# A helical minibinder against ADP-ribose pyrophosphatase

The target is ADP-ribose pyrophosphatase from Pseudomonadota, an enzyme that splits ADP-ribose into AMP and ribose 5-phosphate. The sequence used here may cover just one domain of the protein.

Target sequence: MSDEQDDSPTFHADDVEMKATEIAHKGYFRLDRHWLRHKRYDGGWTEPFQREVFERGHAVAVLPYDPVRDQVVLIDQFRIGAYTAFQQLDWFGDNPSPWLAEIVAGIVEPGETPEQVATREIVEEIGIEAREIRKIRTYLATPGGSSESLIIYAARVDAAGAGGVHGLSHEHEDIRAYAVPATEAIAMIDNGRMINATAIIALEWLRNNREALRADWL

The binder is a helical miniprotein of 65 residues.

Starting binder sequence: NKEAEDALKEIVDYFGEQLSILYANGASEEEIQAVKDEYIKALSLAFKKHGIEEYLPAFVEWVLQ

Predicted structure:
């Protein structure tokens, strides 16, 4: 990424006035309606206006990597958001599957650190333990309408123990785990099989860092 | 050192098993060589990490014949 000319952002949080907030909907998820104004690049402040923000929590994701085998562990599971998107669009081909190829991920619960979430989610979703973890990236998923943030880790695993069906049945989770060569997983980005943003970010990082990571962990 | 020994053991155990399976199944020479190439690559990375690169050629000769 190029240096932005030592340009810090022109504006920061103090250049926003949050005047009121109300809950527009509260179910399993929450939709907040905010009344605000912010500074303008051409001077002054906006008129006050409303924006809706979807609150669904924050997540940790984990890319399990086996440096001996040069494999990653992926998971497949049903995603309601993919199903509904495919009903609206034809961008993903003629018959896309809403069972997406993904990496391990879970919501941060109160009192947990991101590292604790990473460690427990690997066991829950692929049935093996991480031997070591390394932070890759922090990012916002869809900041135009949601506060959801993610931290992605790489985790050193022994992929021989990975496989089978996992997930918490009382939460209606049905997760298939499988190991694949790292090069095959990365190629899924290029051929359109990998369409989960978190997994794409993780695997693009692996594409650029695999040799170094493998050397560090062997 | 022990860290080096542990890392090499994991590599040798895995690739040794993979080669054993290929030989037992009568795999082609191309398939066997591809696994041998990956084996050497993994060993090279581990030897470099642990500062013992000078012993790599002799070790490769020993494990592969």
């Amino acid at each position: 990424m190029s240096d932005e000319q030592d340009d810090s952002p022109t504006f920061h949080a103090d250049d926003v006035e949050m005047k009121a907030t109300e809950i527009a909907h509260k179910g399993y998820f929450r939709l907040d309606r905010h009344w605000l104004r912010h500074k303008r690049y051409d001077g002054g402040w906006t008129e006050p206006f409303q924006r809706e923000v979807f609150e669904r929590g924050h997540a940790v994701a984990v890319l399990p990597y086996d440096p001996v085998r040069d494999q990653v562990v992926l998971i497949d599971q049903f995603r309601i958001g993919a199903y509904t998107a495919f009903q609206q669009l034809d961008w993903f081909g003629d018959n896309p599957s809403p069972w997406l190829a993904e990496i391990v991920a879970g919501i941060v619960e109160p009192g947990e650190t991101p590292e604790q979430v990473a460690t427990r989610e690997i066991v829950e979703e692929i049935g093996i333990e991480a031997r070591e973890i390394r932070k890759i990236r922090t990012y916002l998923a869809t900041p135009g309408g949601s506060s959801e943030s993610l931290i992605i880790y790489a985790a050193r695993v022994d992929a021989a123990g990975a496989g089978g069906v996992h997930g918490l049945s009382h939460e209606h989770e049905d997760i298939r785990a499988y190991a694949v060569p790292a090069t095959e997983a990365i190629a899924m980005i290029d051929n359109g099989r990998m369409i989960n943003a978190t997994a794409i970010i993780a695997l693009e990082w692996l594409r650029n860092n695999r040799e170094a990571l493998r050397a560090d962990w062997l | 050192n022990k860290e080096a020994e542990d890392a090499l053991k994991e590599i040798v155990d895995y690739f040794g098993e993979q080669l054993s399976i290929l030989y037992a199944n009568g795999a082609s020479e191309e398939e066997i060589q591809a696994v041998k190439d990956e084996y050497i690559k993994a060993l090279s990375l581990a030897f470099k990490k642990h500062g013992i690169e000078e012993y790599l050629p002799a070790f490769v000769e020993w494990v592969l014949q």

The site on the target brings together a loop carrying V68 and R69, the adjoining strand residue D70, a helical stretch that includes E211 and R214 through W217, and L218 at the end of the chain. R131, R156 and D158 lie alongside. A binder therefore meets two hydrophobic side chains, V68 and L218, among many charged ones.

In the starting design, binder helix 1 sets I11 against the target's V68 and L218 and Y14 against V68 and R69, while E10 forms salt bridges with R131 and R156. On binder helix 2, E38 pairs with the target's R214, although it also sits near the like charge of D70. L45 rests on R214 and L218, and K49 reaches D216 and L218.

All structures here are models, and every effect on binding is a computed estimate that no experiment has tested. Each variant carries one mutation and is compared with the template, meaning the best design so far.

## The binder's Y14 and L45, facing V68 and R214

Predicted affinity for the variant with Y to W at position 14 goes down. In the template, this helix 1 tyrosine lies against the target's V68 and R69, where its ring can cover both a hydrophobic side chain and the aliphatic stem of an arginine. With tryptophan, the binder has no reliably modeled position on the target. The larger ring may fit poorly, which suggests that being aromatic is not enough here.

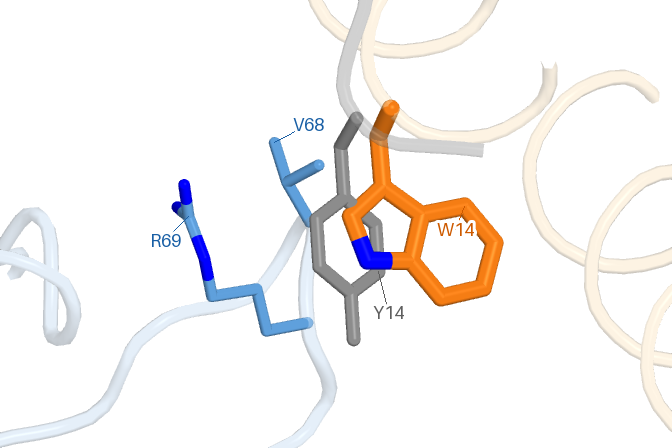
Y to W at binder position 14 beside the target's V68 and R69, with the old side chain in gray, the new one in orange and target residues in blue. Only one of the repeated predictions is pictured each time, with dashes for its possible hydrogen bonds; a bond that most other predictions lack is treated as absent in the text.

After L to A at position 45, the predicted affinity for the target is lower. The leucine extends from helix 2 to the target's R214 and L218, whereas the alanine variant settles into no clear binding arrangement. Alanine suits a helix well, so the likelier cause is the loss of the nonpolar bulk that fills this space.

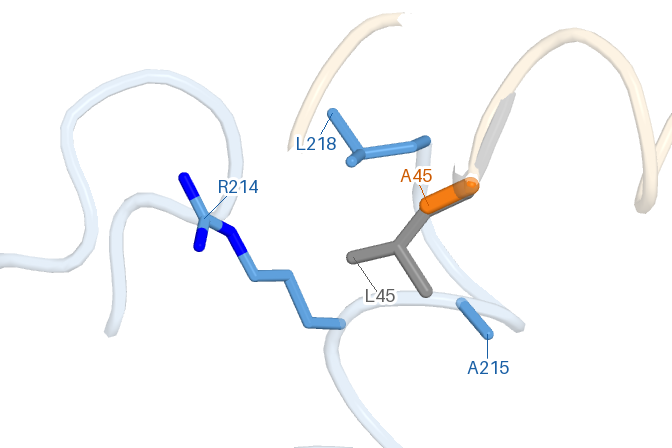
L to A at binder position 45, overlaid on the template's pose, with the target's R214, A215 and L218.

The thing to know about Y to Q at position 14 is that it is predicted to weaken the interaction with the target. Glutamine can form hydrogen bonds, but it offers V68 and R69 no broad, flat surface, and the modeled complex becomes uncertain. Taken with the tryptophan result, this points to a need for tyrosine's particular size and shape.

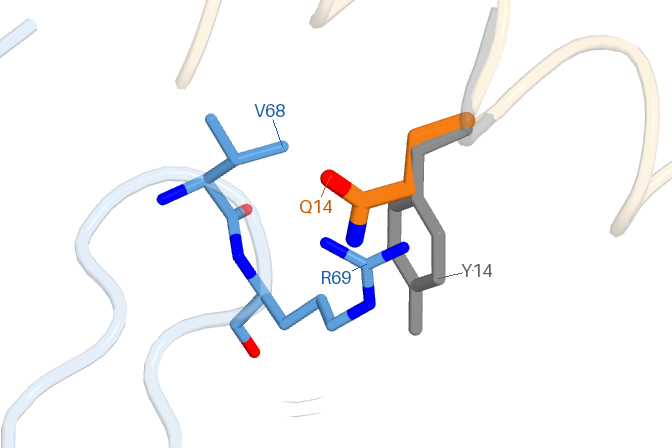
Y to Q at binder position 14, overlaid on the template's pose, with the target's V68 and R69.

Computed affinity for the variant with L to K at position 45 drops. Lysine has the length that alanine lacks, yet it too leaves the binder without a dependable placement. It would bring a positive charge close to the target's R214 and replace a branched hydrophobic contact with L218. Both substitutions plausibly fail to supply the nonpolar filling that leucine gives.

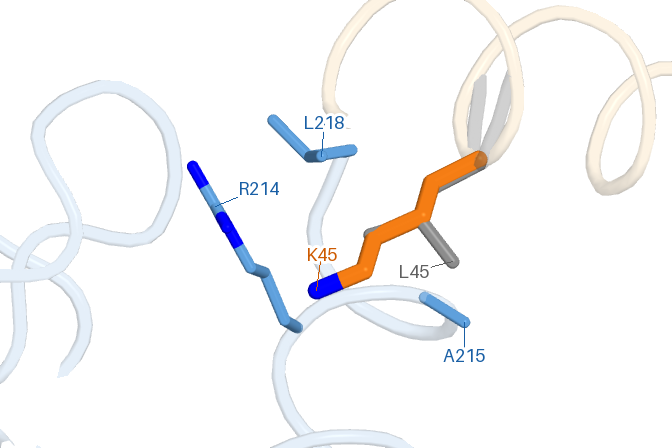
L to K at binder position 45, overlaid on the template's pose, with the target's R214, A215 and L218.

## In and around the V68 and L218 patch

After H to N at position 50, the modeled affinity is lower. The histidine, on helix 2, only grazes the target's L218, but with asparagine the way the proteins meet is left unresolved. So faint a contact hardly explains the result. Perhaps the smaller side chain falls short of the target, or supports the helix less well.

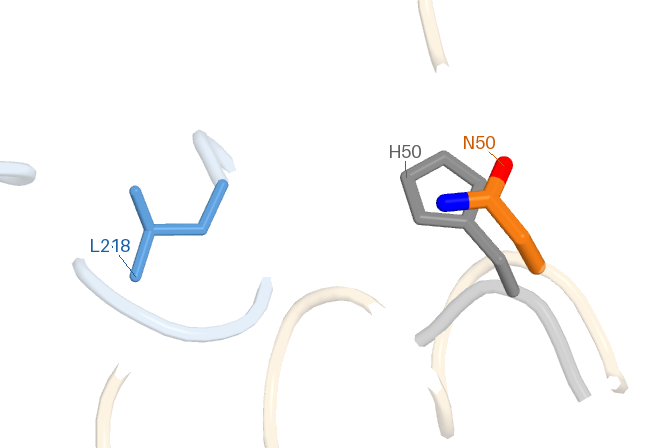
H to N at binder position 50, next to the target's L218.

Y to E at position 14 is expected to weaken the interaction. Glutamate might seem a natural partner for the target's R69, but no trustworthy arrangement emerges to show such a pair. The mutation also removes the ring that covers V68 and R69. The likely lesson is that an arginine can serve as a surface to lie against, and an opposite charge need not make up for losing that fit.

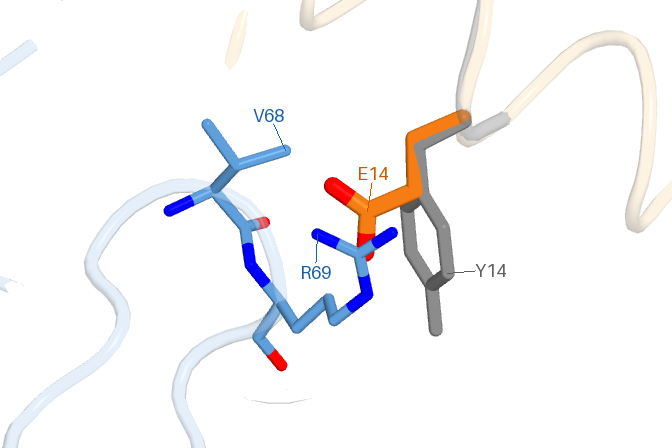
Y to E at binder position 14, overlaid on the template's pose, with the target's V68 and R69.

Predicted affinity for the variant with F to L at position 15 falls. This helix 1 phenylalanine has only marginal contact with the target's V68, yet leucine, though also hydrophobic, makes the binder's placement doubtful. The contacts do not account for this. One possibility is that the ring helps hold the binder's own helices in position.

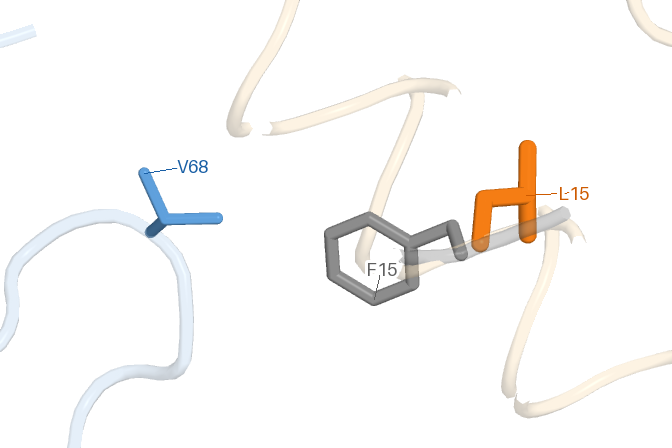
F to L at binder position 15, near the target's V68.

After P to E at position 57, the predicted affinity is about the same. The position is on helix 3, and neither proline nor glutamate makes a lasting contact with the target. Even a sharp change in chemistry can matter little away from the interface. The template keeps its proline.

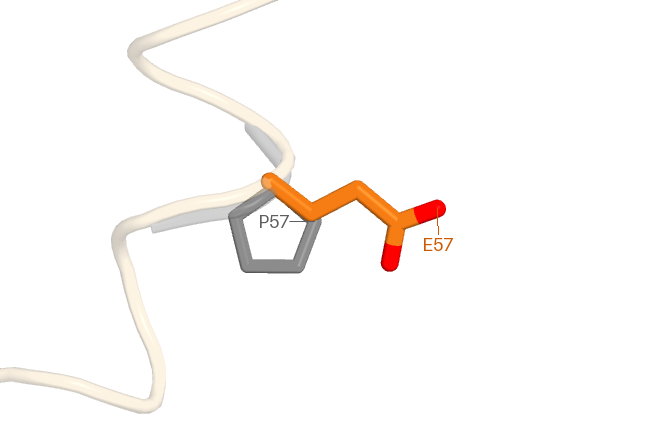
P to E at binder position 57, with no target residue close enough to be drawn.

The thing to know about I to V at position 11 is that it leaves the modeled interaction roughly as strong as before. Isoleucine on helix 1 sits against the target's V68 and L218, while valine, one carbon smaller, just brushes them. Full contact from this position therefore appears dispensable. With no clear gain, the mutation is not carried forward.

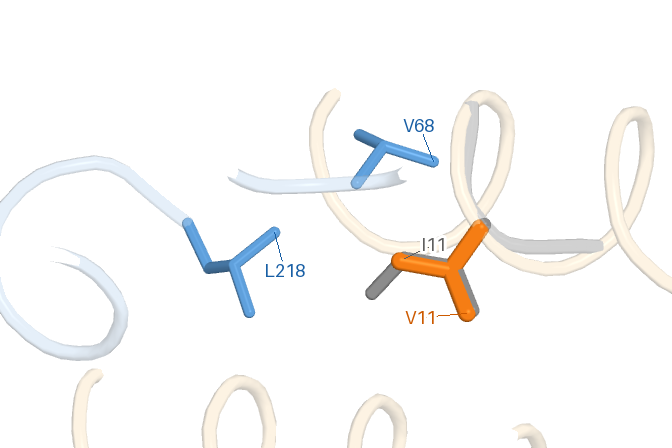
I to V at binder position 11, with the target's V68 and L218.

Computed affinity for the variant with A to Q at position 46 goes down. The alanine on helix 2 lies just within reach of the target's L218, and with glutamine the complex has no well-defined geometry. A longer, polar side chain may crowd the leucine in a place where the helix needs to approach closely.

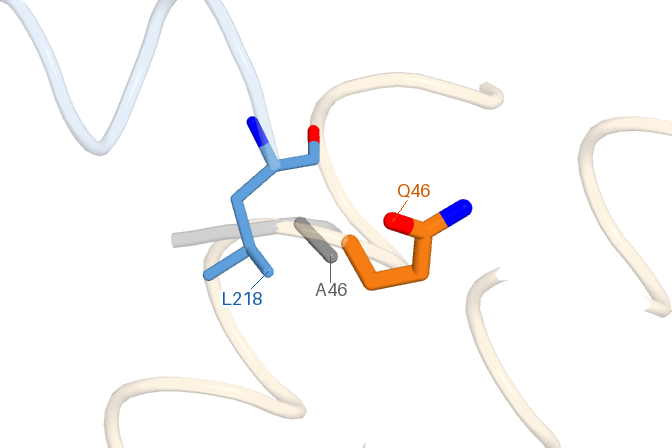
A to Q at binder position 46, beside the target's L218.

After I to F at position 11, the expected affinity is lower. Where isoleucine meets both V68 and L218 of the target, phenylalanine yields no convincing docked structure. Since valine is tolerated, the position seems to accept a little less volume more readily than a large, rigid ring.

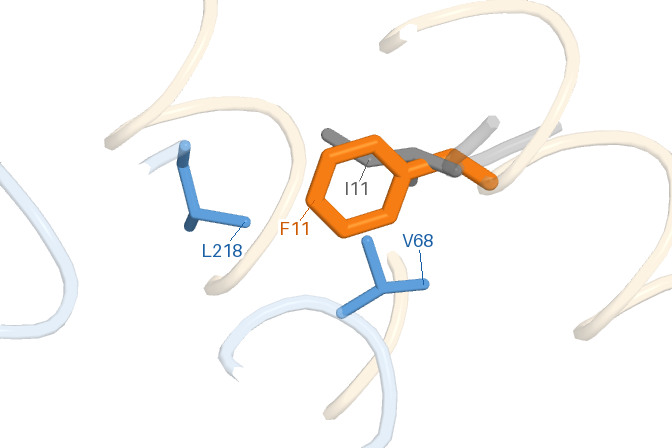
I to F at binder position 11, with the target's V68 and L218.

H to D at position 50 is predicted to weaken the interaction. Histidine's light touch on the target's L218 again gives way to an uncertain complex. A negative charge could be unwelcome near the target's chain end and D216. Neutral asparagine also loses ground, however, so short reach or poor helix support may be the shared problem.

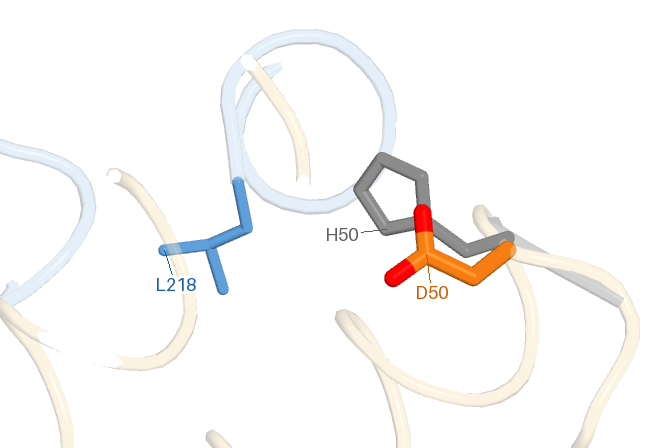
H to D at binder position 50, overlaid on the template's pose, with the target's L218.

Modeled affinity for the variant with F to R at position 15 declines. The glancing contact with the target's V68 is exchanged for a binding mode that cannot be pinned down. Arginine brings charge to a hydrophobic position, but uncharged leucine also does worse than the template. The common loss is the phenyl ring, perhaps important for the binder's own shape.

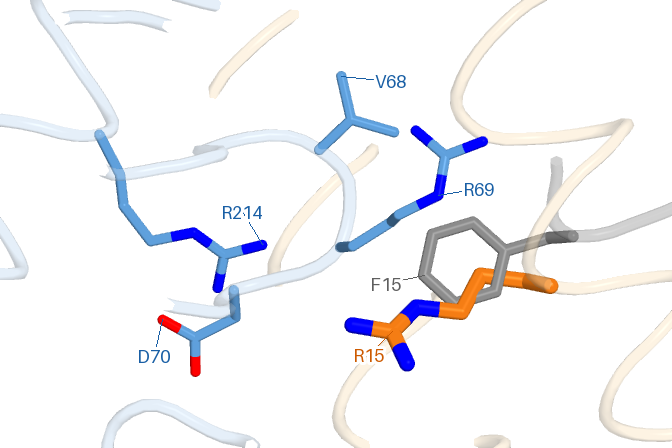
F to R at binder position 15, with the target's V68, R69, D70 and R214.

## Helix 2 along the end of the target chain

After K to L at position 49, the predicted affinity is lower. The lysine lies along the target's D216 and L218 and hydrogen bonds to the backbone of both. Leucine's side chain cannot donate hydrogen bonds, and the variant finds no secure position on the target. A nonpolar group is probably a poor match for this exposed backbone.

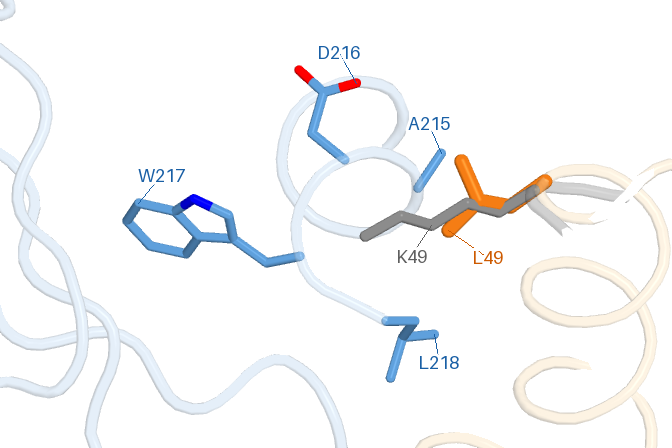
K to L at binder position 49, with the target's A215, D216, W217 and L218.

The thing to know about A to V at position 42 is that it greatly strengthens the predicted interaction. Alanine only skims the target's R214 and L218, while valine presses directly against L218. Its extra methyl groups probably fill a gap beside the leucine, burying hydrophobic surface without forcing the proteins apart. This variant becomes the template.

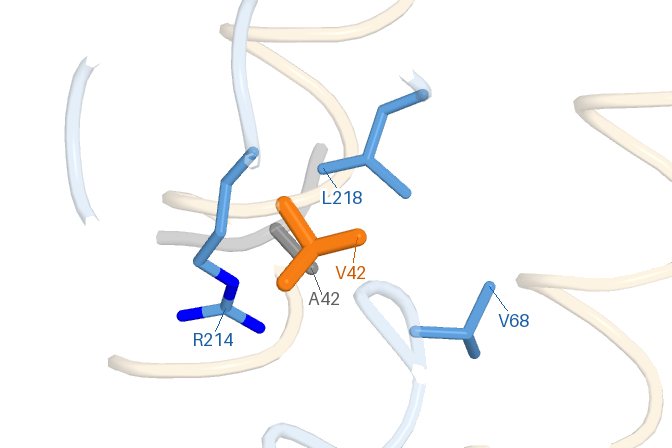
A to V at binder position 42, with the target's V68, R214 and L218.

Predicted affinity for the variant with K to Y at position 41 goes up. The lysine holds a positive charge close to the target's R214, whereas tyrosine is neutral and makes only light contact with E211 and R214. Relief from repulsion may thus matter more than anything the ring adds, though this one substitution cannot separate the two. Y41 joins V42 in the template.

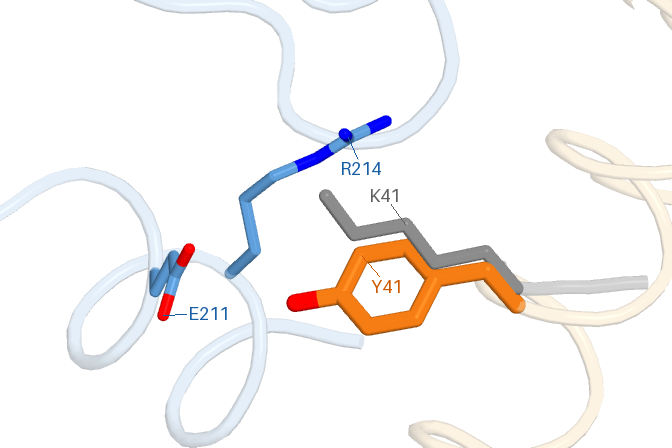
K to Y at binder position 41, with the target's E211 and R214.

After H to R at position 50, the computed affinity is higher. In place of histidine's faint contact, arginine forms a hydrogen bond to the backbone of the target's L218. A long hydrogen bond donor plausibly reaches what asparagine and aspartate cannot. The binder's K49 also ceases to sit near the like charge of the target's R156, which may contribute. R50 is carried forward with Y41 and V42.

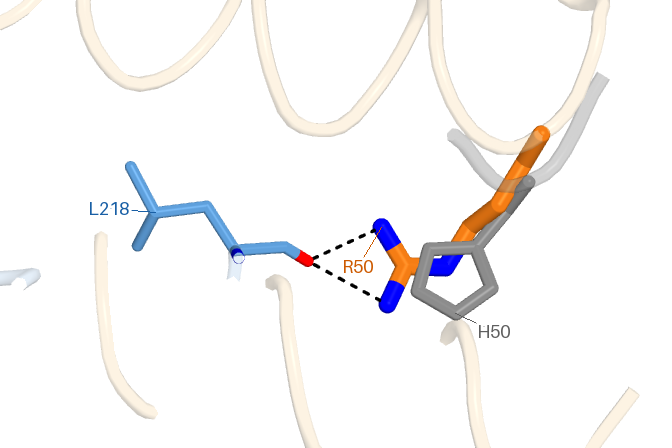
H to R at binder position 50, next to the target's L218.

K to P at position 49 is predicted to weaken the interaction severely. In this template, the lysine rests against the target's D216 and hydrogen bonds to its backbone. Proline gives up both interactions and retains only a slight contact with A215, and the binder's V42 also loses its hold on L218. Like leucine, proline cannot supply the hydrogen bond, and it probably distorts helix 2 as well, which would explain damage two turns away. The template keeps K49.

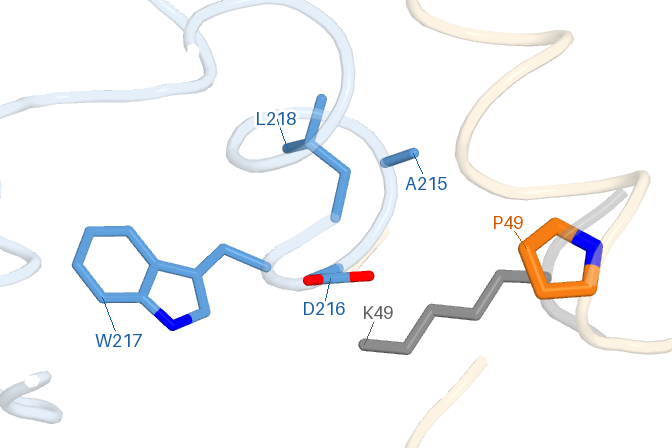
K to P at binder position 49, with the target's A215, D216, W217 and L218.

## The assembled interface

The best design overall carries three mutations, all on helix 2: K to Y at position 41, A to V at position 42 and H to R at position 50. Its predicted binding is far better than that of the starting design, and its interface is modeled with confidence.

Final binder sequence: NKEAEDALKEIVDYFGEQLSILYANGASEEEIQAVKDEYIYVLSLAFKKRGIEEYLPAFVEWVLQ

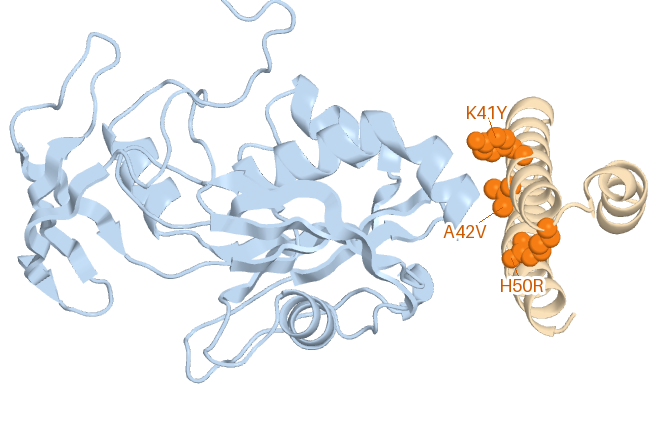
The whole final complex, with the target in pale blue, the binder in pale orange and the side chains that differ from the start as orange spheres.

## What this target wants from a binder

The predictions favor a close hydrophobic fit around the target's L218. The binder supplies it with valine at position 42, leucine at 45 and a small alanine at 46, and L45 also covers the target's R214 and A215. On helix 1, tyrosine is preferred at position 14 against the target's V68 and R69, with phenylalanine beside it at 15 and a modest aliphatic side chain at 11.

At the edge of this patch, the models favor long, positively charged hydrogen bond donors: the binder's K49 for the backbone of the target's D216, and R50 for the backbone of L218. Neutral tyrosine does better than lysine at position 41, near the target's R214. The binder's E10 keeps its salt bridges to R131 and R156, and E38 its bridge to R214, although they lie near the target's acidic D158 and D70, respectively, and neither was tested by mutation.

The predictions argue against replacing Y14 or F15, shrinking or charging L45, and putting a bulky ring at position 11 or a long polar side chain at 46. They also disfavor short polar residues at position 50 and the loss of the hydrogen bond donor at 49, especially to a helix-breaking proline.